Interviewer: What chemical problem does this site pose?

Designer: The target, a putative GNAT family acetyltransferase from Kribbella, mixes nonpolar side chains on its strands and loops with histidines and positively charged arginines. A binder has to cover the greasy parts while accommodating the polar ones. Every structure and binding change here is a computed prediction, not an observation.

Interviewer: The target sequence is: MSSEGQAAAAEDLIDNTGQGRFELCRDGELVGWLYYTHLRPNRYALQHTEVESSHQHQGVAGAMVRRVLDEIRSREGTITAICPFVVDYLSRTTTYADLIDGRHPGYSNRAAAESAARAKAGG

The starting design, a 64-residue minibinder, is: MIEKEADIKLKGKDYTLIVTFVKDSNGGYYPIFDMFDKDGNEEDPYPNEEVEKMVSKLKYKFLQ

Each step is compared with the reference, the best design so far. What does the binder mutation T20F do?

Designer: Thr20, on the binder's second strand, rests against target Leu39. With phenylalanine, predicted binding is stronger, and this becomes the reference. Phe20 meets the same leucine, probably covering it better with its larger, nonpolar side chain.

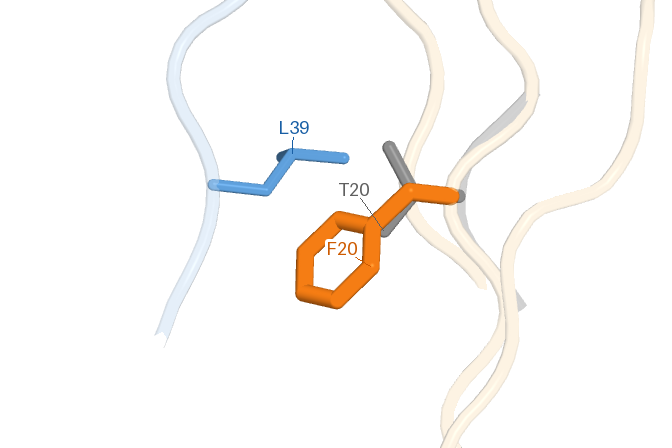
T20F beside target Leu39, with the old side chain gray, the new one orange and target residues blue, as in all the close-ups. In every panel, a dashed line is a polar contact in that particular model; some don't hold up in repeat predictions, and the text doesn't count them.

Interviewer: And F33V, on the third strand?

Designer: Phe33 lies against target His104 and hydrogen-bonds to it through the backbone. Predicted binding is about the same, so the reference stays. Val33 keeps the hydrogen bond, while both it and binder Tyr46 lose their packing with His104. The ring seems dispensable.

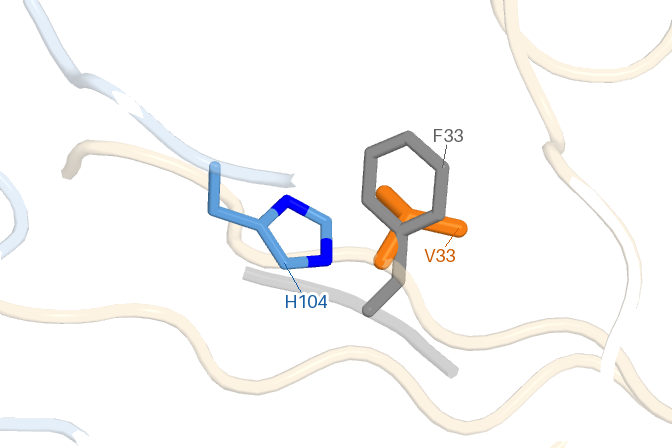
F33V with target His104.

Interviewer: What about Y46L?

Designer: In the reference, that loop tyrosine touches target His104. Again predicted binding hardly moves, and the mutation is dropped. Leu46 has no lasting target contact, suggesting that the tyrosine's contribution is small.

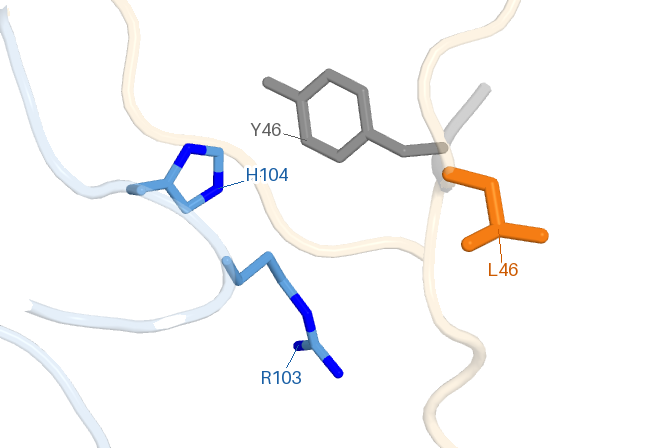
Y46L with target Arg103 and His104.

Interviewer: How do V22N, I32Y and S56N fare together?

Designer: Val22 touches target Thr37 and Gln47, and Ile32 sits among target Leu39, Arg43, Thr80 and His104. Ser56, in the binder's helix, only grazes target Ala121 and Gly122. This variant is expected to be a much weaker binder, and has no reliable placement on the target. A polar amide at 22 or a bulky ring at 32 could disrupt the packing, but the mutations cannot be separated.

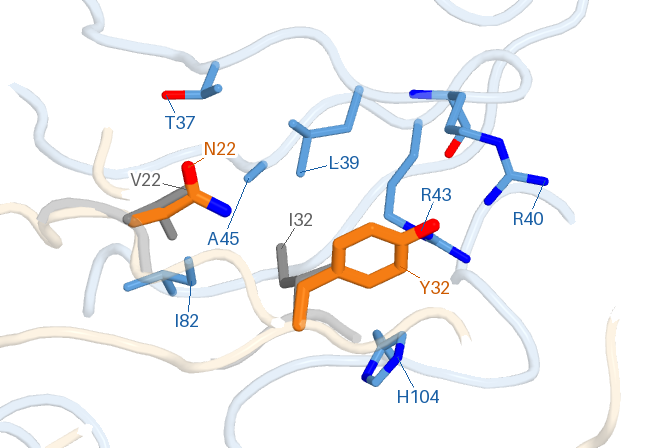
I32Y and V22N, laid onto the earlier design's pose, with target residues including Thr37, Leu39, Arg43 and His104.

Interviewer: What happens with D24N, F33L and E42A?

Designer: Asp24 brushes target Gln47, Ile82, Tyr107 and Ala117, Phe33 meets His104, and Glu42 forms salt bridges with target Arg40 and Arg103. Predicted binding is weaker. Asn24 settles against Ile82 and Ala117, and Leu33 preserves the His104 contacts, but Ala42 loses hold of the target. The missing salt bridges are a plausible cause, though not an isolated one.

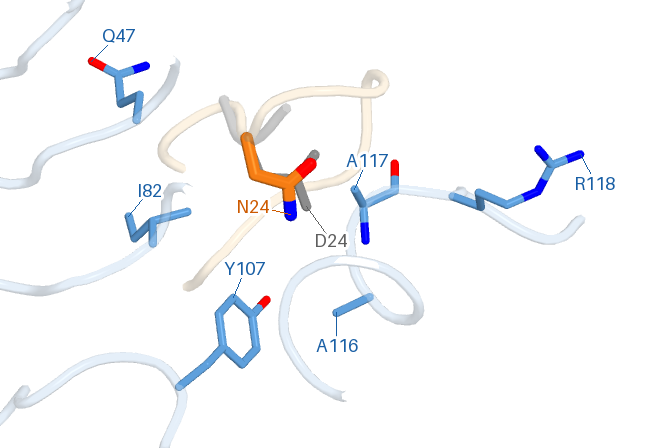
D24N with target residues including Gln47, Ile82, Tyr107 and Ala117.

Interviewer: And F20L with D34G and E42L?

Designer: Phe20 covers target Leu39. Asp34 pairs with target Arg40 and Arg43, and Glu42 with Arg40 and Arg103. Predicted binding is far weaker, and the complex has no trustworthy arrangement. Removing acids that face arginines may be responsible, although glycine could also loosen the strand, and leucine offers less surface than phenylalanine.

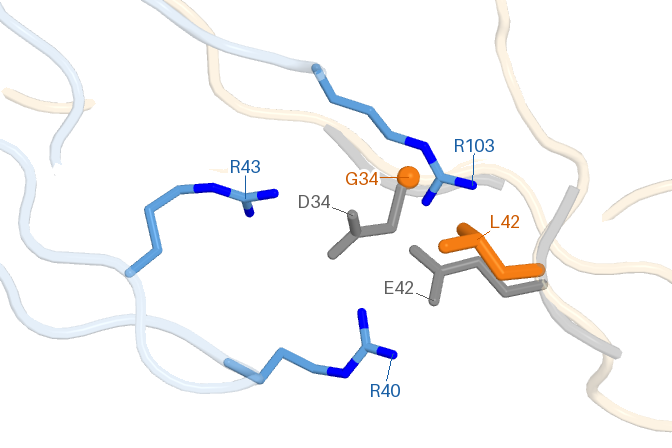
E42L and D34G, laid onto the earlier design's pose, with target Arg40, Arg43 and Arg103.

Interviewer: What comes of D7S, Y29W and F33V?

Designer: Asp7 and Tyr29, both in strands, have no persistent target contact, while Phe33 meets His104. The result is expected to be a much stronger binder, and all three mutations enter the reference. Ser7 and Trp29 remain out of contact, and Val33 keeps the backbone bond. Elsewhere, binder Glu3 gains a salt bridge with target Arg40, Asp44 gains one with Arg103, and Asp34 hydrogen-bonds to His104. Binder Ile32 leaves Arg43, and Tyr46 leaves His104. F33V alone made little difference, so the others may help by subtly reshaping the sheet, but their own contacts don't explain the gain.

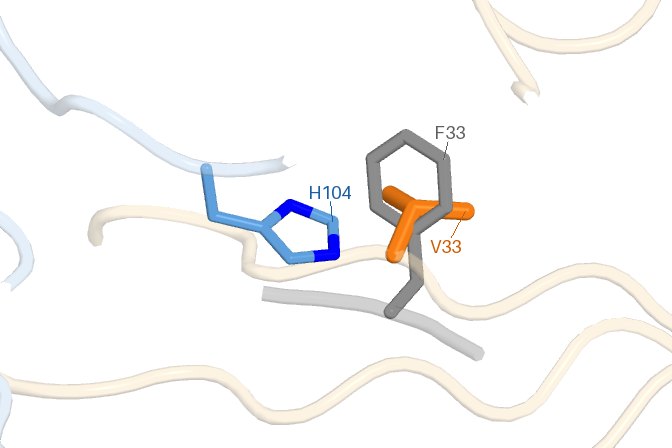
F33V with target His104.

Interviewer: How about G28D, Y30F and E49P?

Designer: Of these, only Tyr30 engages the target, at Thr80, Ile82, Gly106 and Tyr107. Predicted binding is essentially unchanged, and the reference stands. Phe30 retains Ile82 and Tyr107, Asp28 and Pro49 make no steady contact, and binder Asp44 loses its salt bridge. The ring at 30 seems to matter more than its hydroxyl.

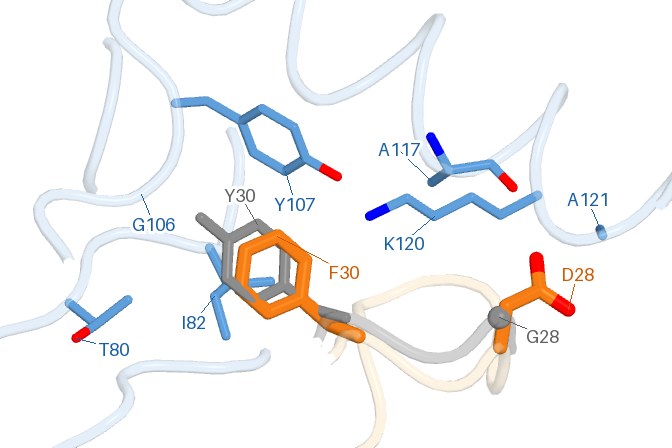
Y30F and G28D with target residues including Thr80, Ile82, Gly106 and Tyr107.

Interviewer: What does E3T do on its own?

Designer: Glu3, on the first strand, is paired with target Arg40. Threonine makes predicted binding much weaker. Thr3 loses the contact, and binder Phe20 also parts from Arg40. That arginine turns to binder Asp34, Phe36 and Glu42, evidently without making up the loss. Glutamate probably has the reach and charge to hold it beside Phe20.

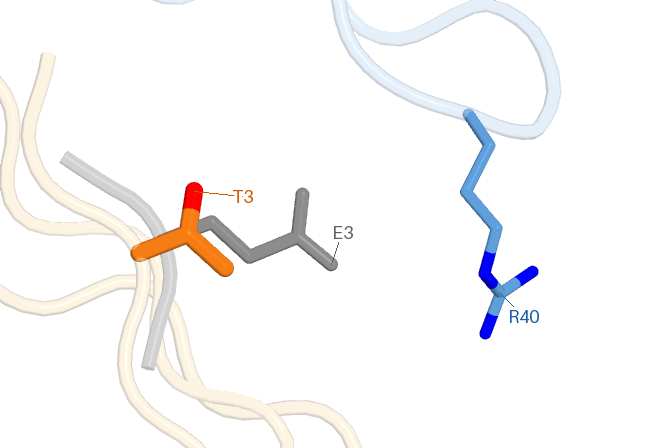
E3T with target Arg40.

Interviewer: And T16D, I18E and K23L?

Designer: Thr16 has no regular target contact, Ile18 skims Arg40, and Lys23 bonds to target Gln47 through its backbone. This design is expected to be a far weaker binder. Asp16 stays out of contact and Leu23 keeps the backbone bond. Glu18 forms a salt bridge with Arg40, as does Asp34, but Glu3 and Phe20 lose that arginine. The new acid may be drawing it away from better partners.

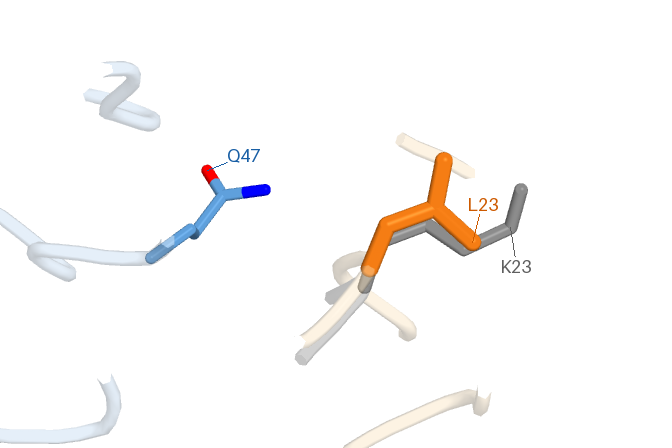
K23L with target Gln47.

Interviewer: What about F20N, Y46R and P47G?

Designer: Phe20 now spans target Leu39 and Arg40, Tyr46 touches target Arg118, and Pro47 has no stable contact. Predicted binding is much weaker. Asn20 reaches only Leu39, Arg46 hydrogen-bonds to the backbone of target Gly102, and Gly47 finds no partner. Arg40 again trades Glu3 for Asp34 and Phe36, while Asp34 loses Arg43 and Ile32 loses Thr80. Giving up the ring may unsettle this patch, though the loop mutations could contribute.

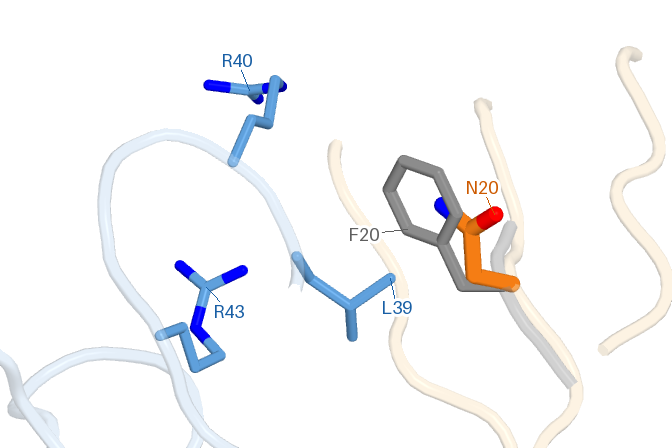
F20N with target Leu39, Arg40 and Arg43.

Interviewer: How does the combination of K23L, G28D and D44G fare?

Designer: Lys23 makes its backbone bond to target Gln47, Gly28 has no steady contact, and Asp44 forms a salt bridge with target Arg103. Predicted binding is stronger, so all three carry forward. Leu23 keeps its bond and Asp28 stays clear of the target. Gly44 replaces the salt bridge with a backbone hydrogen bond to Arg103, and binder Pro45 gains contact with His104, though Ile32 leaves Thr80. Glycine's flexibility may let the loop sit closer, but no variant tests it alone.

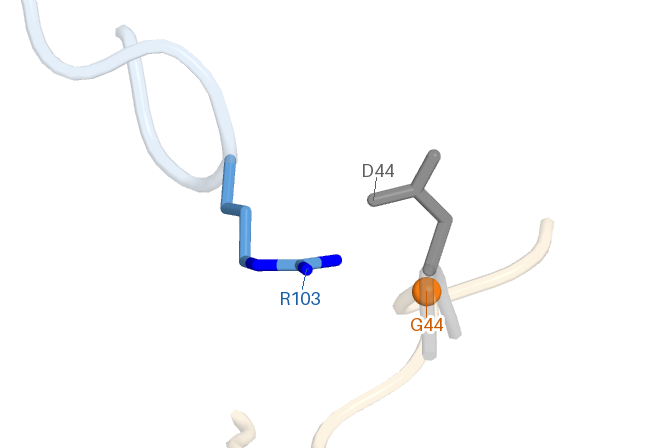
D44G with target Arg103.

Interviewer: And D34N, E43V and E52V?

Designer: Asp34 pairs with target Arg43 and hydrogen-bonds to His104. Glu43 just reaches Arg103, and Glu52, in the helix, has no lasting contact. The variant is expected to be a much weaker binder. Asn34 keeps the hydrogen bond but loses the salt bridge, and Phe20 slips off Arg40. The valines add no contacts. I suspect the missing charge at 34, although all three mutations remove acids from a binder facing arginines.

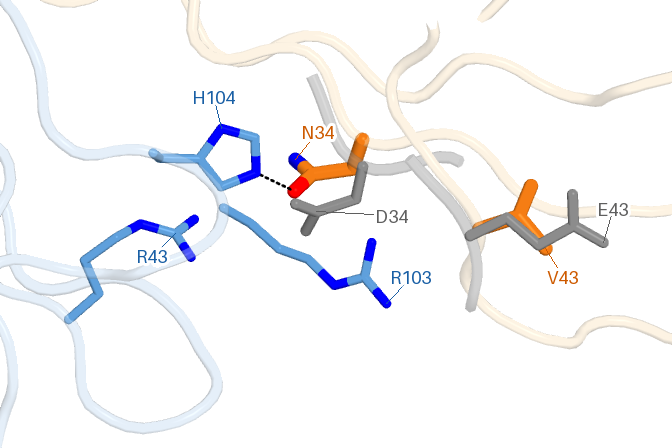
D34N and E43V with target Arg43, Arg103 and His104.

Interviewer: What follows from T16E, I18E and G44N?

Designer: Thr16 has no steady partner, Ile18 lightly touches target Arg40, and Gly44 holds Arg103 through its backbone. Predicted binding is far weaker. Glu16 makes no contact, and Glu18 again takes Arg40 from Glu3. Asn44 merely grazes Arg103, and Pro45 loses His104. Either disturbance could account for the decline.

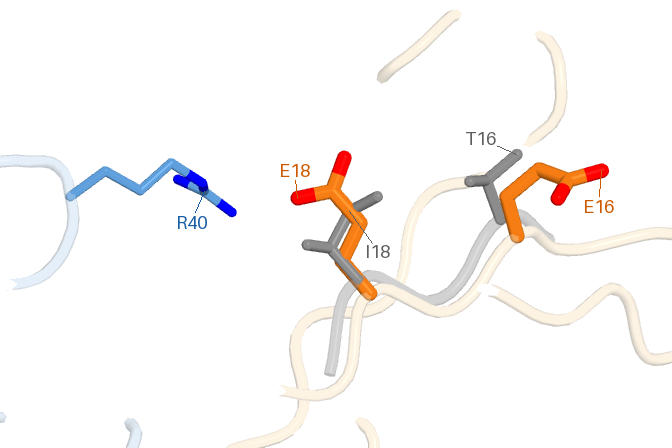
I18E and T16E with target Arg40.

Interviewer: What about E3T with P45A and Y46R?

Designer: Glu3 pairs with target Arg40, Pro45 lies against Arg103 and His104, and Tyr46 now has no consistent contact. Here too, predicted binding is much weaker. Arg40 shifts from Glu3 and Phe20 to Asp34, Phe36 and Glu42, as with E3T alone, which may be explanation enough. Ala45 also scarcely reaches Arg103, Gly44 loses its bond, and Arg46 finds no partner.

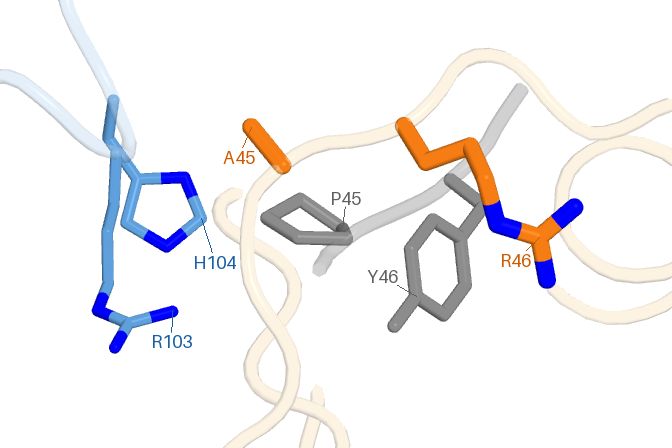
P45A and Y46R with target Arg103 and His104.

Interviewer: And D28S?

Designer: Asp28 has no sustained target contact. With serine, predicted binding stays about level, and the reference is kept. Ser28 touches target Lys120, apparently to little effect, which suggests a tolerant position.

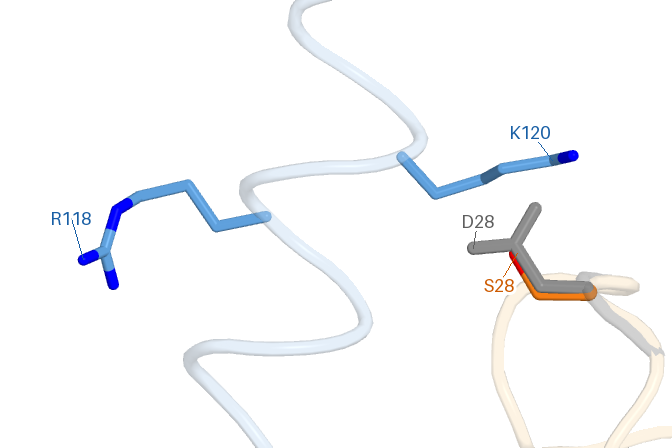
D28S with target Arg118 and Lys120.

Interviewer: Which design comes out best overall?

Designer: The one carrying D7S, T20F, K23L, G28D, Y29W, F33V and D44G. It is expected to be a much stronger binder than the start, and its interface is predicted with confidence.

Its sequence is: MIEKEASIKLKGKDYTLIVFFVLDSNGDWYPIVDMFDKDGNEEGPYPNEEVEKMVSKLKYKFLQ

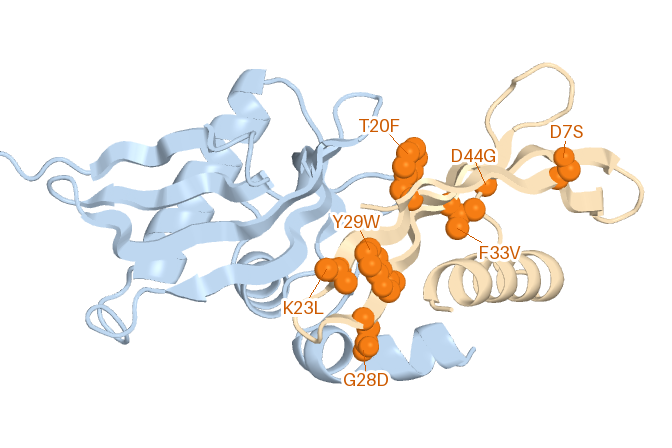
The final complex, with the target pale blue, the binder pale orange and side chains that differ from the start as orange spheres.

Interviewer: So what does this target want from a binder?

Designer: The predictions favor an aromatic ring at binder position 20, over target Leu39 and Arg40, and glutamate at 3 to pair with that arginine. Single mutations support both. With less certainty, they favor acids at 34 and 42 for target Arg43 and Arg103, compact nonpolar side chains at 22 and 32, and a ring at 30 against target Ile82 and Tyr107.

The best design also uses backbone hydrogen bonds from 23, 33 and 44 to target Gln47, His104 and Arg103. Side chains can vary at 23 and 33, while glycine followed by proline appears to suit 44 and 45. Binder Ser25 meets target Gln47, His48 and Pro84 but is never varied.

The predictions argue against stripping the arginines of their acidic partners wholesale, making position 20 small and polar, or adding acids at 16 and 18, where Glu18 seems to compete with Glu3. At target Arg40, the placement of an acid appears to matter more than simply having a salt bridge.